# Replacements in a nanobody against a Micrococcales protein

The target is a cyclic nucleotide-binding domain-containing protein from Micrococcales.

Target sequence: MPPDLDLYWQNYDRTLATIRAERPSTFAGLKLILDRFEPPSSGDAFFPGGADDTLALALMSAGWSVDFEEADYLYTAVHPKSGAVIQHVEGDLYCLLEGTVPSATDSPRSH

Starting nanobody, numbered sequentially along the chain: QVQLQESGGGLVQAGGSLRLSCAVSGIDVSRAVIYWYRQAPGKQRELVAIILRSGVAAYADSAKGRFTISRDNTKNTVYLQMDNLKPEDTAVYYCNAFRRRTNYWGQGTQVTVSS

Here is the predicted structure of the unmutated complex.
């Protein structure tokens, strides 16, 4: 068994599952999860497999709206509640708008 | 050939409203992601609003609750409704369409908000 391949793909799948479960709604929240798997070499964040839709599907499950451009690897994702906007290009992610969510102490009607 | 033409800018008092228009030719606005950017003198251009092909919109924090992006596919035009304007909103406003890895820009329209 190759020493790191099974662990690598387990961590890959775990990263996607973490996105689905924790439902990050801002770029900073998403980046924290992605950087634990693999920090970026370019762009603002990175997740391998940008040519398939696995990250896009996890983002949609987490409440993001995804707009595909020409191919499965070039898309824009928007979180409607936070206003976060990211662009994904072949594994690289670029933050266009960070997004914010009201905290319970900041919102007049948080309860 | 793709052309974007902004209009609707001008001078307005603080608390007032303006509606910017971005008339598009050469592509269908329904098939592009449309952005509104602004640039104040001596500052970097900043994203203000985006509308996806689906109609989902998002806004910069400085614009939330005051600005509304919309699209009229029959007129091939995108709008930015700006309410409760502040002097900090003074800038040149640009529409931008992204399609097929290419950004198309308008010439910009000046918005000036006086106190």
């Amino acid at each position: 068994m190759p020493p790191d391949l099974d662990l690598y793909w387990q961590n890959y799948d775990r990263t996607l599952a973490t996105i689905r479960a924790e439902r990050p709604s801002t770029f900073a929240g998403l980046k924290l999860i992605l950087d634990r798997f693999e920090p970026p070499s370019s762009g603002d964040a990175f997740f391998p497999g940008g040519a398939d839709d696995t990250l896009a599907l996890a983002l949609m499950s987490a409440g993001w709206s995804v707009d595909f451009e020409e191919a499965d690897y070039l898309y824009t994702a928007v979180h409607p509640k936070s206003g976060a906007v990211i662009q994904h290009v072949e594994g690289d992610l670029y933050c266009l708008l960070e997004g914010t969510v009201p905290s319970a102490t900041d919102s007049p009607r948080s309860h | 050939q793709v052309q974007l033409q902004e209009s609707g800018g001008g001078l307005v008092q603080a608390g007032g409203s303006l509606r910017l228009s971005c008339a598009v030719s050469g592509i269908d606005v329904s098939r592009a992601v449309i952005y509104w950017y602004r640039q104040a003198p001596g500052k970097q251009r900043e994203l203000v609003a985006i509308i996806l092909r689906s109609g989902v919109a998002a806004y910069a924090d400085s614009a939330k609750g005051r600005f509304t992006i919309s699209r009229d596919n029959t007129k091939n035009t995108v709008y930015l409704q700006m309410d409760n304007l502040k002097p900090e909103d003074t800038a040149v406003y640009y529409c931008n369409a992204f399609r097929r890895r290419t950004n198309y820009w308008g010439q910009g329209t000046q918005v000036t908000v006086s106190s």

All structures and binding outcomes here are computational predictions, and none comes from an assay.

## Trial 1: V56P/R101K

What happens when the binder takes a proline in CDR2 and a lysine in CDR3?

Prediction: The modelled interface deteriorates sharply, and the starting design stays. Binder V56 lies against target S65 and V78, while binder R101 rests on target L74 and forms a salt bridge with E90. The variant cannot be placed reliably. Lysine keeps the charge, whereas proline restricts the backbone and may distort CDR2.

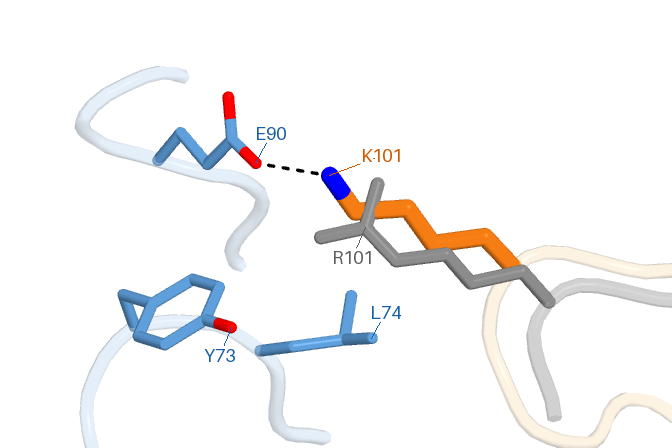
Binder R101K near target Y73, L74 and E90, with the old side chain gray, the new one orange and target residues blue. In every panel, a dashed line is a polar contact in that particular model; the text counts only contacts that most of the models share.

## Trial 2: A57V/R101K

What if the same lysine accompanies a larger side chain at CDR2 position 57?

Prediction: The pair is predicted to be neutral and is not kept. Binder V57, like alanine, only grazes target V78. Binder K101 preserves the contacts with target L74 and E90, and binder Y35 gains a hydrogen bond to target T76. Lysine thus looks tolerable, which points to proline as the problem in trial 1.

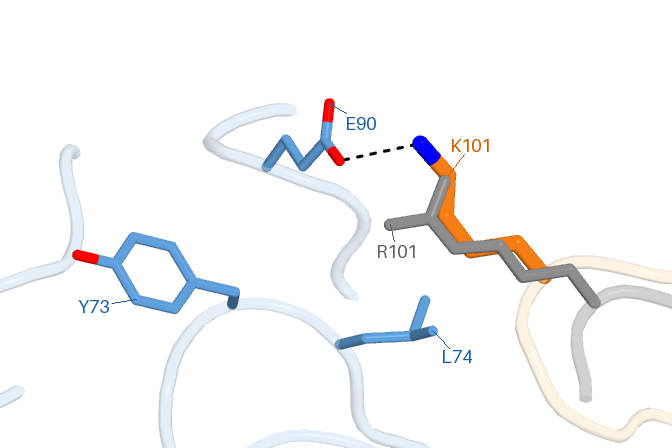
Binder R101K beside target Y73, L74 and E90.

## Trial 3: V33I/L52R

How does the binder fare with an extra carbon in CDR1 and another positive charge in CDR2?

Prediction: It is expected to fare much worse. Binder V33 only brushes target D67, but binder L52 nestles among target strand residues S65, D67, T76 and V78. No dependable complex emerges after the change. Arginine could in principle pair with D67, yet may be too long and polar for this spot.

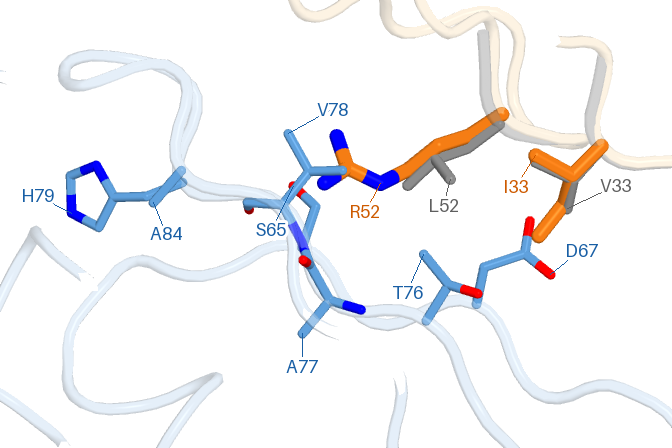
Binder V33I/L52R laid onto the earlier design's pose, near target S65, D67, T76 and V78.

## Trial 4: I50P/L52V

What follows from putting proline and valine into CDR2?

Prediction: These replacements are predicted to be strongly deleterious. Binder I50 ordinarily leans on target V85, near the patch covered by binder L52, and the variant has no trustworthy binding position. Both replacements remove hydrophobic bulk, and proline also lacks a backbone hydrogen-bond donor, so either could be responsible.

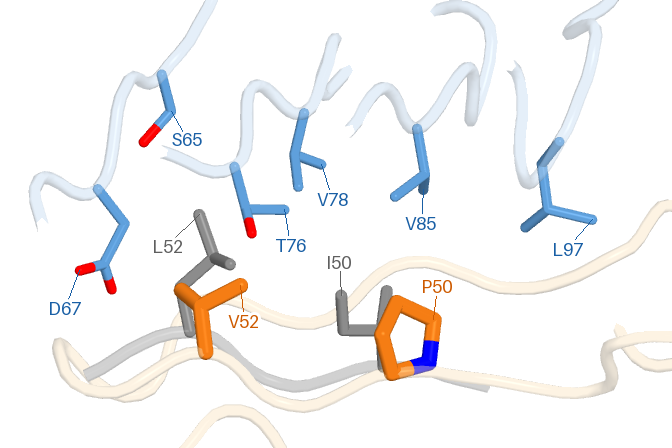
Binder I50P/L52V with target S65, D67, T76, V78, V85 and L97.

## Trial 5: R53H/F98Y

What comes of histidine in CDR2 together with an added hydroxyl in CDR3?

Prediction: The modelled interface deteriorates greatly. Binder R53 lies along target D67, hydrogen-bonds to it through its own backbone, forms salt bridges with target D67 and E69, and bonds to the backbone of target F68. Binder F98 merely skims target E69 and Q87. The variant's placement is uncertain, plausibly because histidine is shorter than arginine and mostly uncharged.

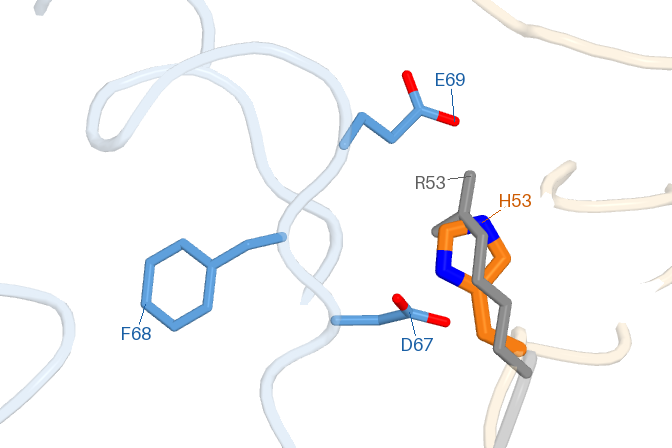
Binder R53H beside target D67, F68 and E69.

## Trial 6: R53S/A58I

How does CDR2 respond when one side chain shrinks and another grows?

Prediction: The effect is predicted to be severely deleterious, with no reliable complex to inspect. Serine cannot reproduce the salt bridges from binder R53 to target D67 and E69. Binder A58 sits against target G83, where isoleucine may lack room. The trial does not separate these possibilities.

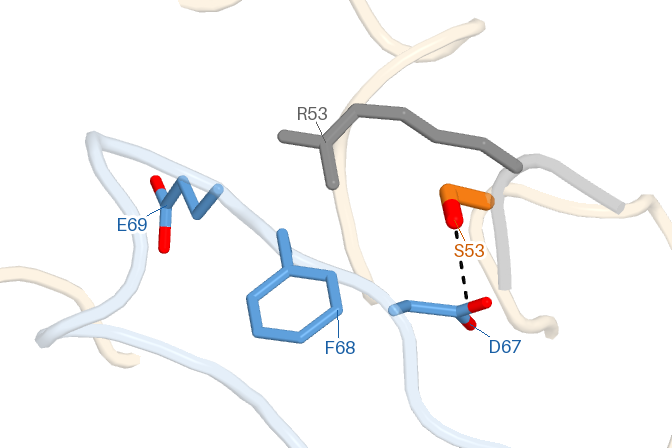
Binder R53S beside target D67, F68 and E69.

## Trial 7: L52F/R53K

What do two replacements that preserve hydrophobicity and charge do to CDR2?

Prediction: A large deterioration of the modelled interface follows, and the binder's position becomes doubtful. Phenylalanine puts a rigid ring where binder L52 fits against target T76 and V78. Lysine stays positive but lacks the broad guanidinium group that binder R53 offers target D67 and E69. Shape may matter at either position.

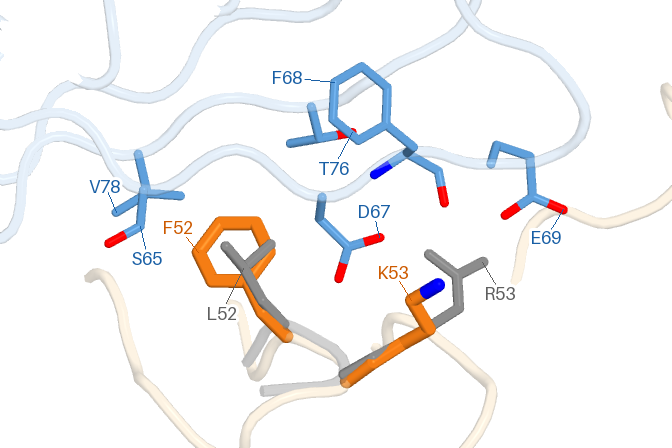
Binder L52F/R53K laid onto the earlier design's pose, near target D67, E69, T76 and V78.

## Trial 8: V33I

What does the CDR1 isoleucine do by itself?

Prediction: The modelled interface improves, and this becomes the best design so far. Where valine only brushed target D67, binder I33 now rests against it, and binder R101 gains contact with target E70. The extra carbon probably fills a small gap. This also implicates L52R in the outcome of trial 3.

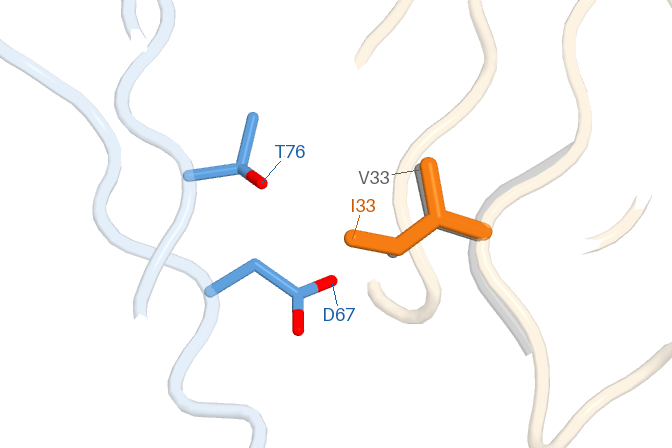
Binder V33I beside target D67 and T76.

## Trial 9: L52V

With I33 carried forward, what is the effect of shortening the binder's L52?

Prediction: The replacement is predicted to be highly deleterious. Valine still meets target D67 but gives up leucine's contacts with target S65, T76 and V78. It appears too short to span this stretch of the target's strands.

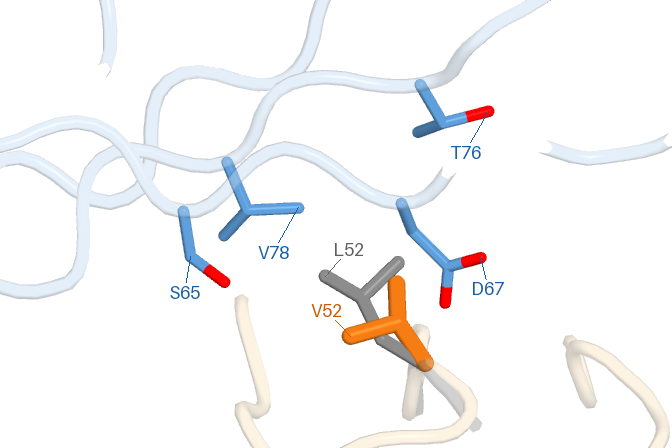
Binder L52V among target S65, D67, T76 and V78.

## Trial 10: L52F

And what about a larger, aromatic residue at the same position?

Prediction: Here too the modelled interface deteriorates badly. Leucine's fit against target S65, D67, T76 and V78 gives way to a complex that cannot be modelled with confidence. Together with valine, this suggests a narrow size tolerance. L52F alone could account for trial 7, leaving R53K unresolved.

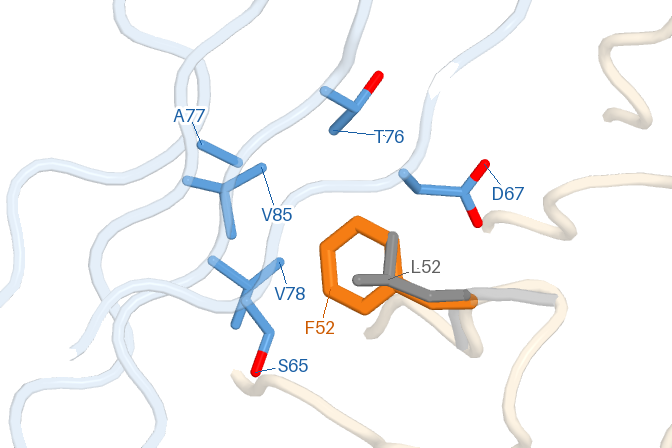
Binder L52F laid onto the earlier design's pose, near target S65, D67, T76 and V78.

## Trial 11: Y35P/R53L

What happens with proline in CDR1 and leucine in place of the CDR2 arginine?

Prediction: The combination is predicted to be very deleterious, leaving the binder without a clear position. Binder Y35 has only glancing contact with target T76, Q87 and L96, though proline could disturb the nanobody's fold. Leucine at binder position 53 offers no charge to target D67 and E69.

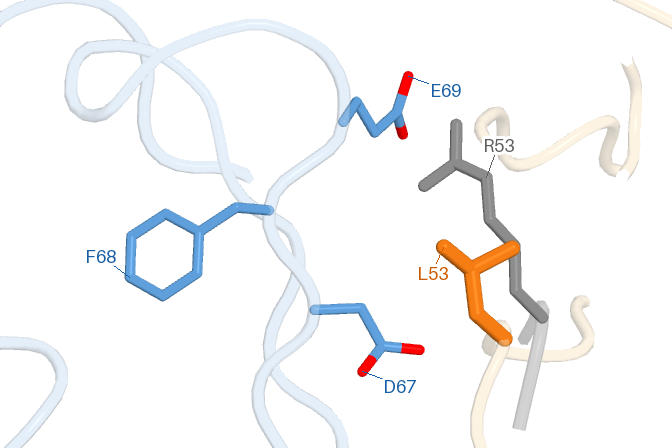
Binder R53L beside target D67, F68 and E69.

## Trial 12: L52I/R100Q

How does an isomer of leucine in CDR2 combine with one less charge in CDR3?

Prediction: The pair is predicted to be beneficial and joins I33 in the best design so far. Binder I52 keeps target S65, D67 and V78 but lets go of T76. Binder Q100 retains the backbone hydrogen bond to target E69, which needs no arginine. Binder V56 gains target P80, while binder L47 loses contact with target L96. These shifts do not clearly explain the gain, and neither replacement can take sole credit.

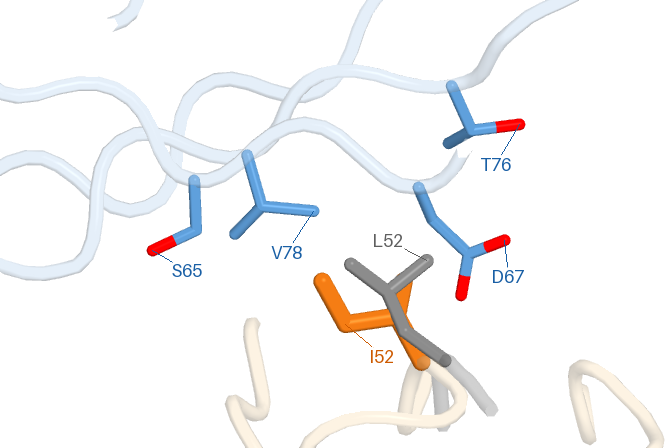
Binder L52I among target S65, D67, T76 and V78.

## Trial 13: I33Y/I50D

What if two of the binder's isoleucines, in CDR1 and CDR2, become tyrosine and aspartate?

Prediction: The modelled interface deteriorates drastically, and no credible arrangement is found. Tyrosine may crowd the place where binder I33 meets target D67. Aspartate puts a charge where binder I50 covers the hydrophobic target V85, which is likely to be costly.

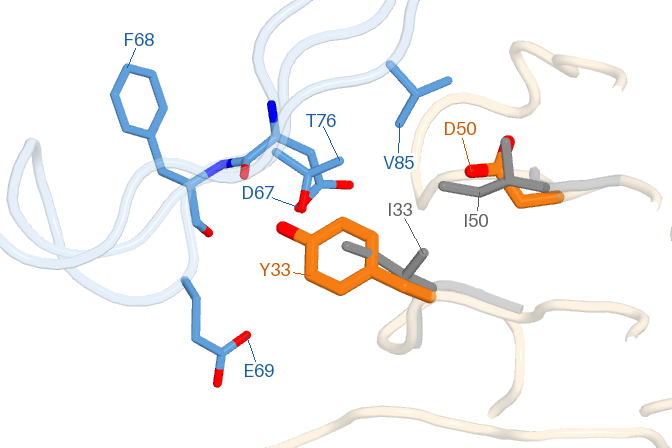
Binder I33Y/I50D laid onto the earlier design's pose, near target D67, T76 and V85.

## Trial 14: S54H/Q100Y

What do rings at CDR2 position 54 and CDR3 position 100 bring?

Prediction: They are predicted to be strongly deleterious. Binder H54 presses on target D67, which serine only grazed, and binder Y100 keeps the backbone bond to target E69. Binder R53 gains packing against E69, binder R99 forms a salt bridge with it, and binder L47 regains target L96, while binder V56 loses target P80. The contacts do not explain the decline: more of them need not mean a better design.

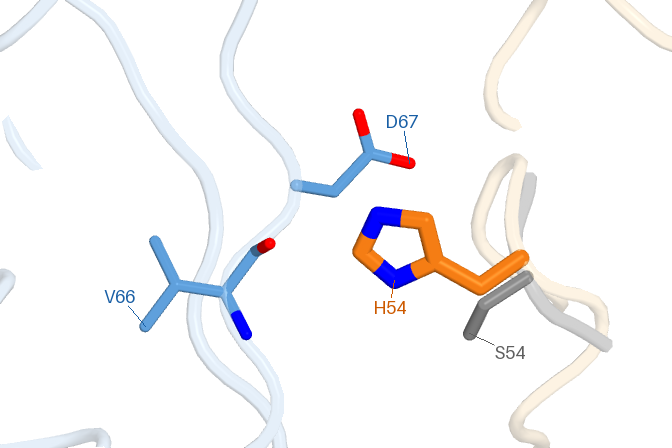
Binder S54H beside target V66 and D67.

## Trial 15: I50A/V56L

How does CDR2 take a shift of hydrophobic bulk from position 50 to position 56?

Prediction: A steep deterioration of the modelled interface results, with the binder's placement unresolved. Alanine probably cannot cover target V85 as binder I50 does. Leucine may overfill the space that binder V56 occupies beside target S65, V78 and P80.

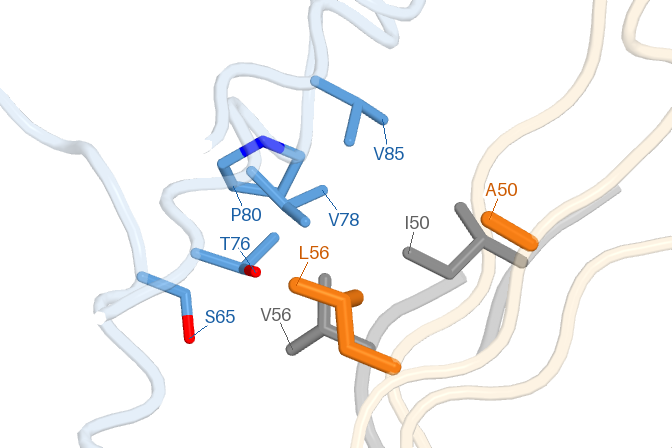
Binder I50A/V56L with target S65, T76, V78, P80 and V85.

## Trial 16: R31S/S54N

What is the effect of serine in CDR1 alongside asparagine in CDR2?

Prediction: The modelled interface improves, and both replacements enter the best design so far. Binder position 31 has no lasting target contact before or after. Binder N54 trades serine's faint touch on target D67 for a hydrogen bond to target S65. Binder L47 regains target L96, while binder I52 loses target S65 and binder V56 loses target P80. The amide's new bond is a plausible cause, but R31S may contribute.

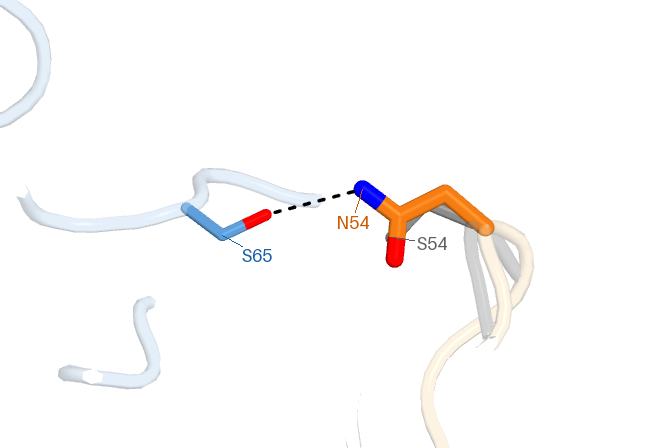
Binder S54N beside target S65.

## Trial 17: R53L

What does leucine at CDR2 position 53 do with no accompanying replacement?

Prediction: On its own it is predicted to be severely deleterious. Binder R53 holds target D67 through packing and a backbone hydrogen bond, and forms salt bridges with target D67 and E69. With leucine the complex cannot be reliably placed. This isolates the arginine's importance, probably as a long, charged partner for the acidic strand.

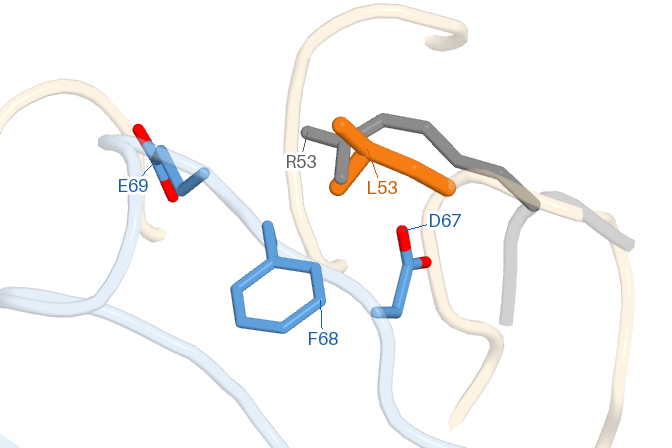
Binder R53L beside target D67, F68 and E69.

## Trial 18: F98I

What changes when CDR3 exchanges an aromatic ring for a branched chain?

Prediction: The modelled interface deteriorates, though less than with R53L. Binder F98 by now lies against target E69, whereas isoleucine only skims target Q87. Binder Y35 gains a hydrogen bond to Q87, which apparently does not compensate. The flat ring may be better at covering the glutamate's carbon chain.

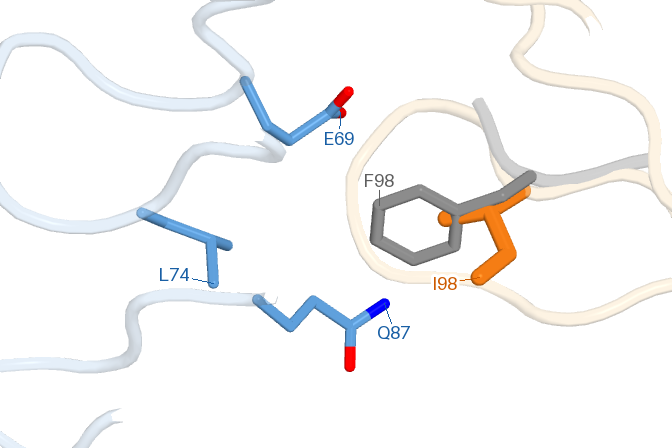
Binder F98I with target E69, L74 and Q87.

## Trial 19: S31R/I52L

What happens if binder positions 31 and 52 return to their starting residues?

Prediction: The reversal is predicted to be highly deleterious and is not kept. Binder R31 still finds no steady partner. Binder L52 adds target S65 and T76 to isoleucine's contacts with D67 and V78, but binder R101 loses a backbone hydrogen bond to target E69. That loss may matter, although the contacts hardly explain so large a decline, and the two replacements remain entangled.

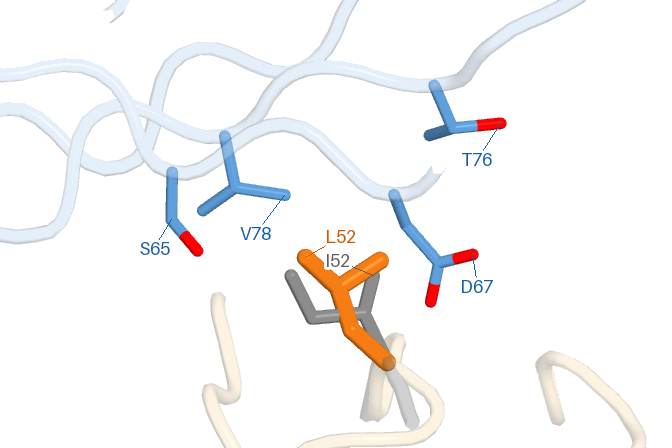
Binder I52L among target S65, D67, T76 and V78.

## The overall best design

The best design comes from trial 16 and carries R31S/V33I/L52I/S54N/R100Q. Its modelled interface is confidently placed and greatly improved over the start.

Final nanobody: QVQLQESGGGLVQAGGSLRLSCAVSGIDVSSAIIYWYRQAPGKQRELVAIIIRNGVAAYADSAKGRFTISRDNTKNTVYLQMDNLKPEDTAVYYCNAFRQRTNYWGQGTQVTVSS

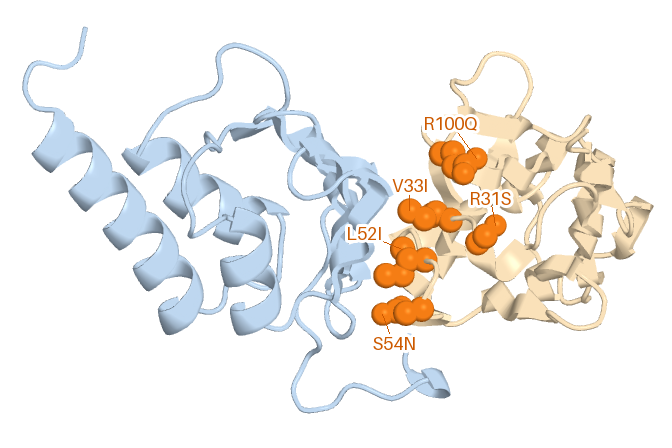
The whole final complex, with the target pale blue, the binder pale orange and side chains that differ from the start as orange spheres.

## What this target wants from a binder

The predictions favor a binder that engages the target's acidic strand. Arginine at binder position 53 pairs with target D67 and E69, and every variant lacking it fares far worse. Isoleucine at binder 33 lies against target D67 and T76, and phenylalanine at 98 covers E69. Binder Q100 and R101 hydrogen-bond to E69 through their backbones, with R101 also meeting target E70 and L74. Lysine appears tolerable at 101 in the starting design.

On the neighboring strands, the predictions favor closely fitted aliphatic side chains. Binder I52 meets target D67 and V78, I50 covers V85, V56 meets V78, A58 sits against G83, and framework L47 lies on L96 and L97. Polar links complete the site: binder N54 bonds to target S65, and framework K64 to target loop residues S82 and T100. I52, Q100, S31 and N54 are favored as members of pairs, so their separate contributions are unknown.

The clearest things to avoid, by these predictions, are valine or phenylalanine at binder position 52, leucine at 53 and isoleucine at 98. Prolines in CDR1 or CDR2, charges at 50 or 52, and added bulk at 56 or 58 also look unfavorable, though that evidence comes only from paired replacements.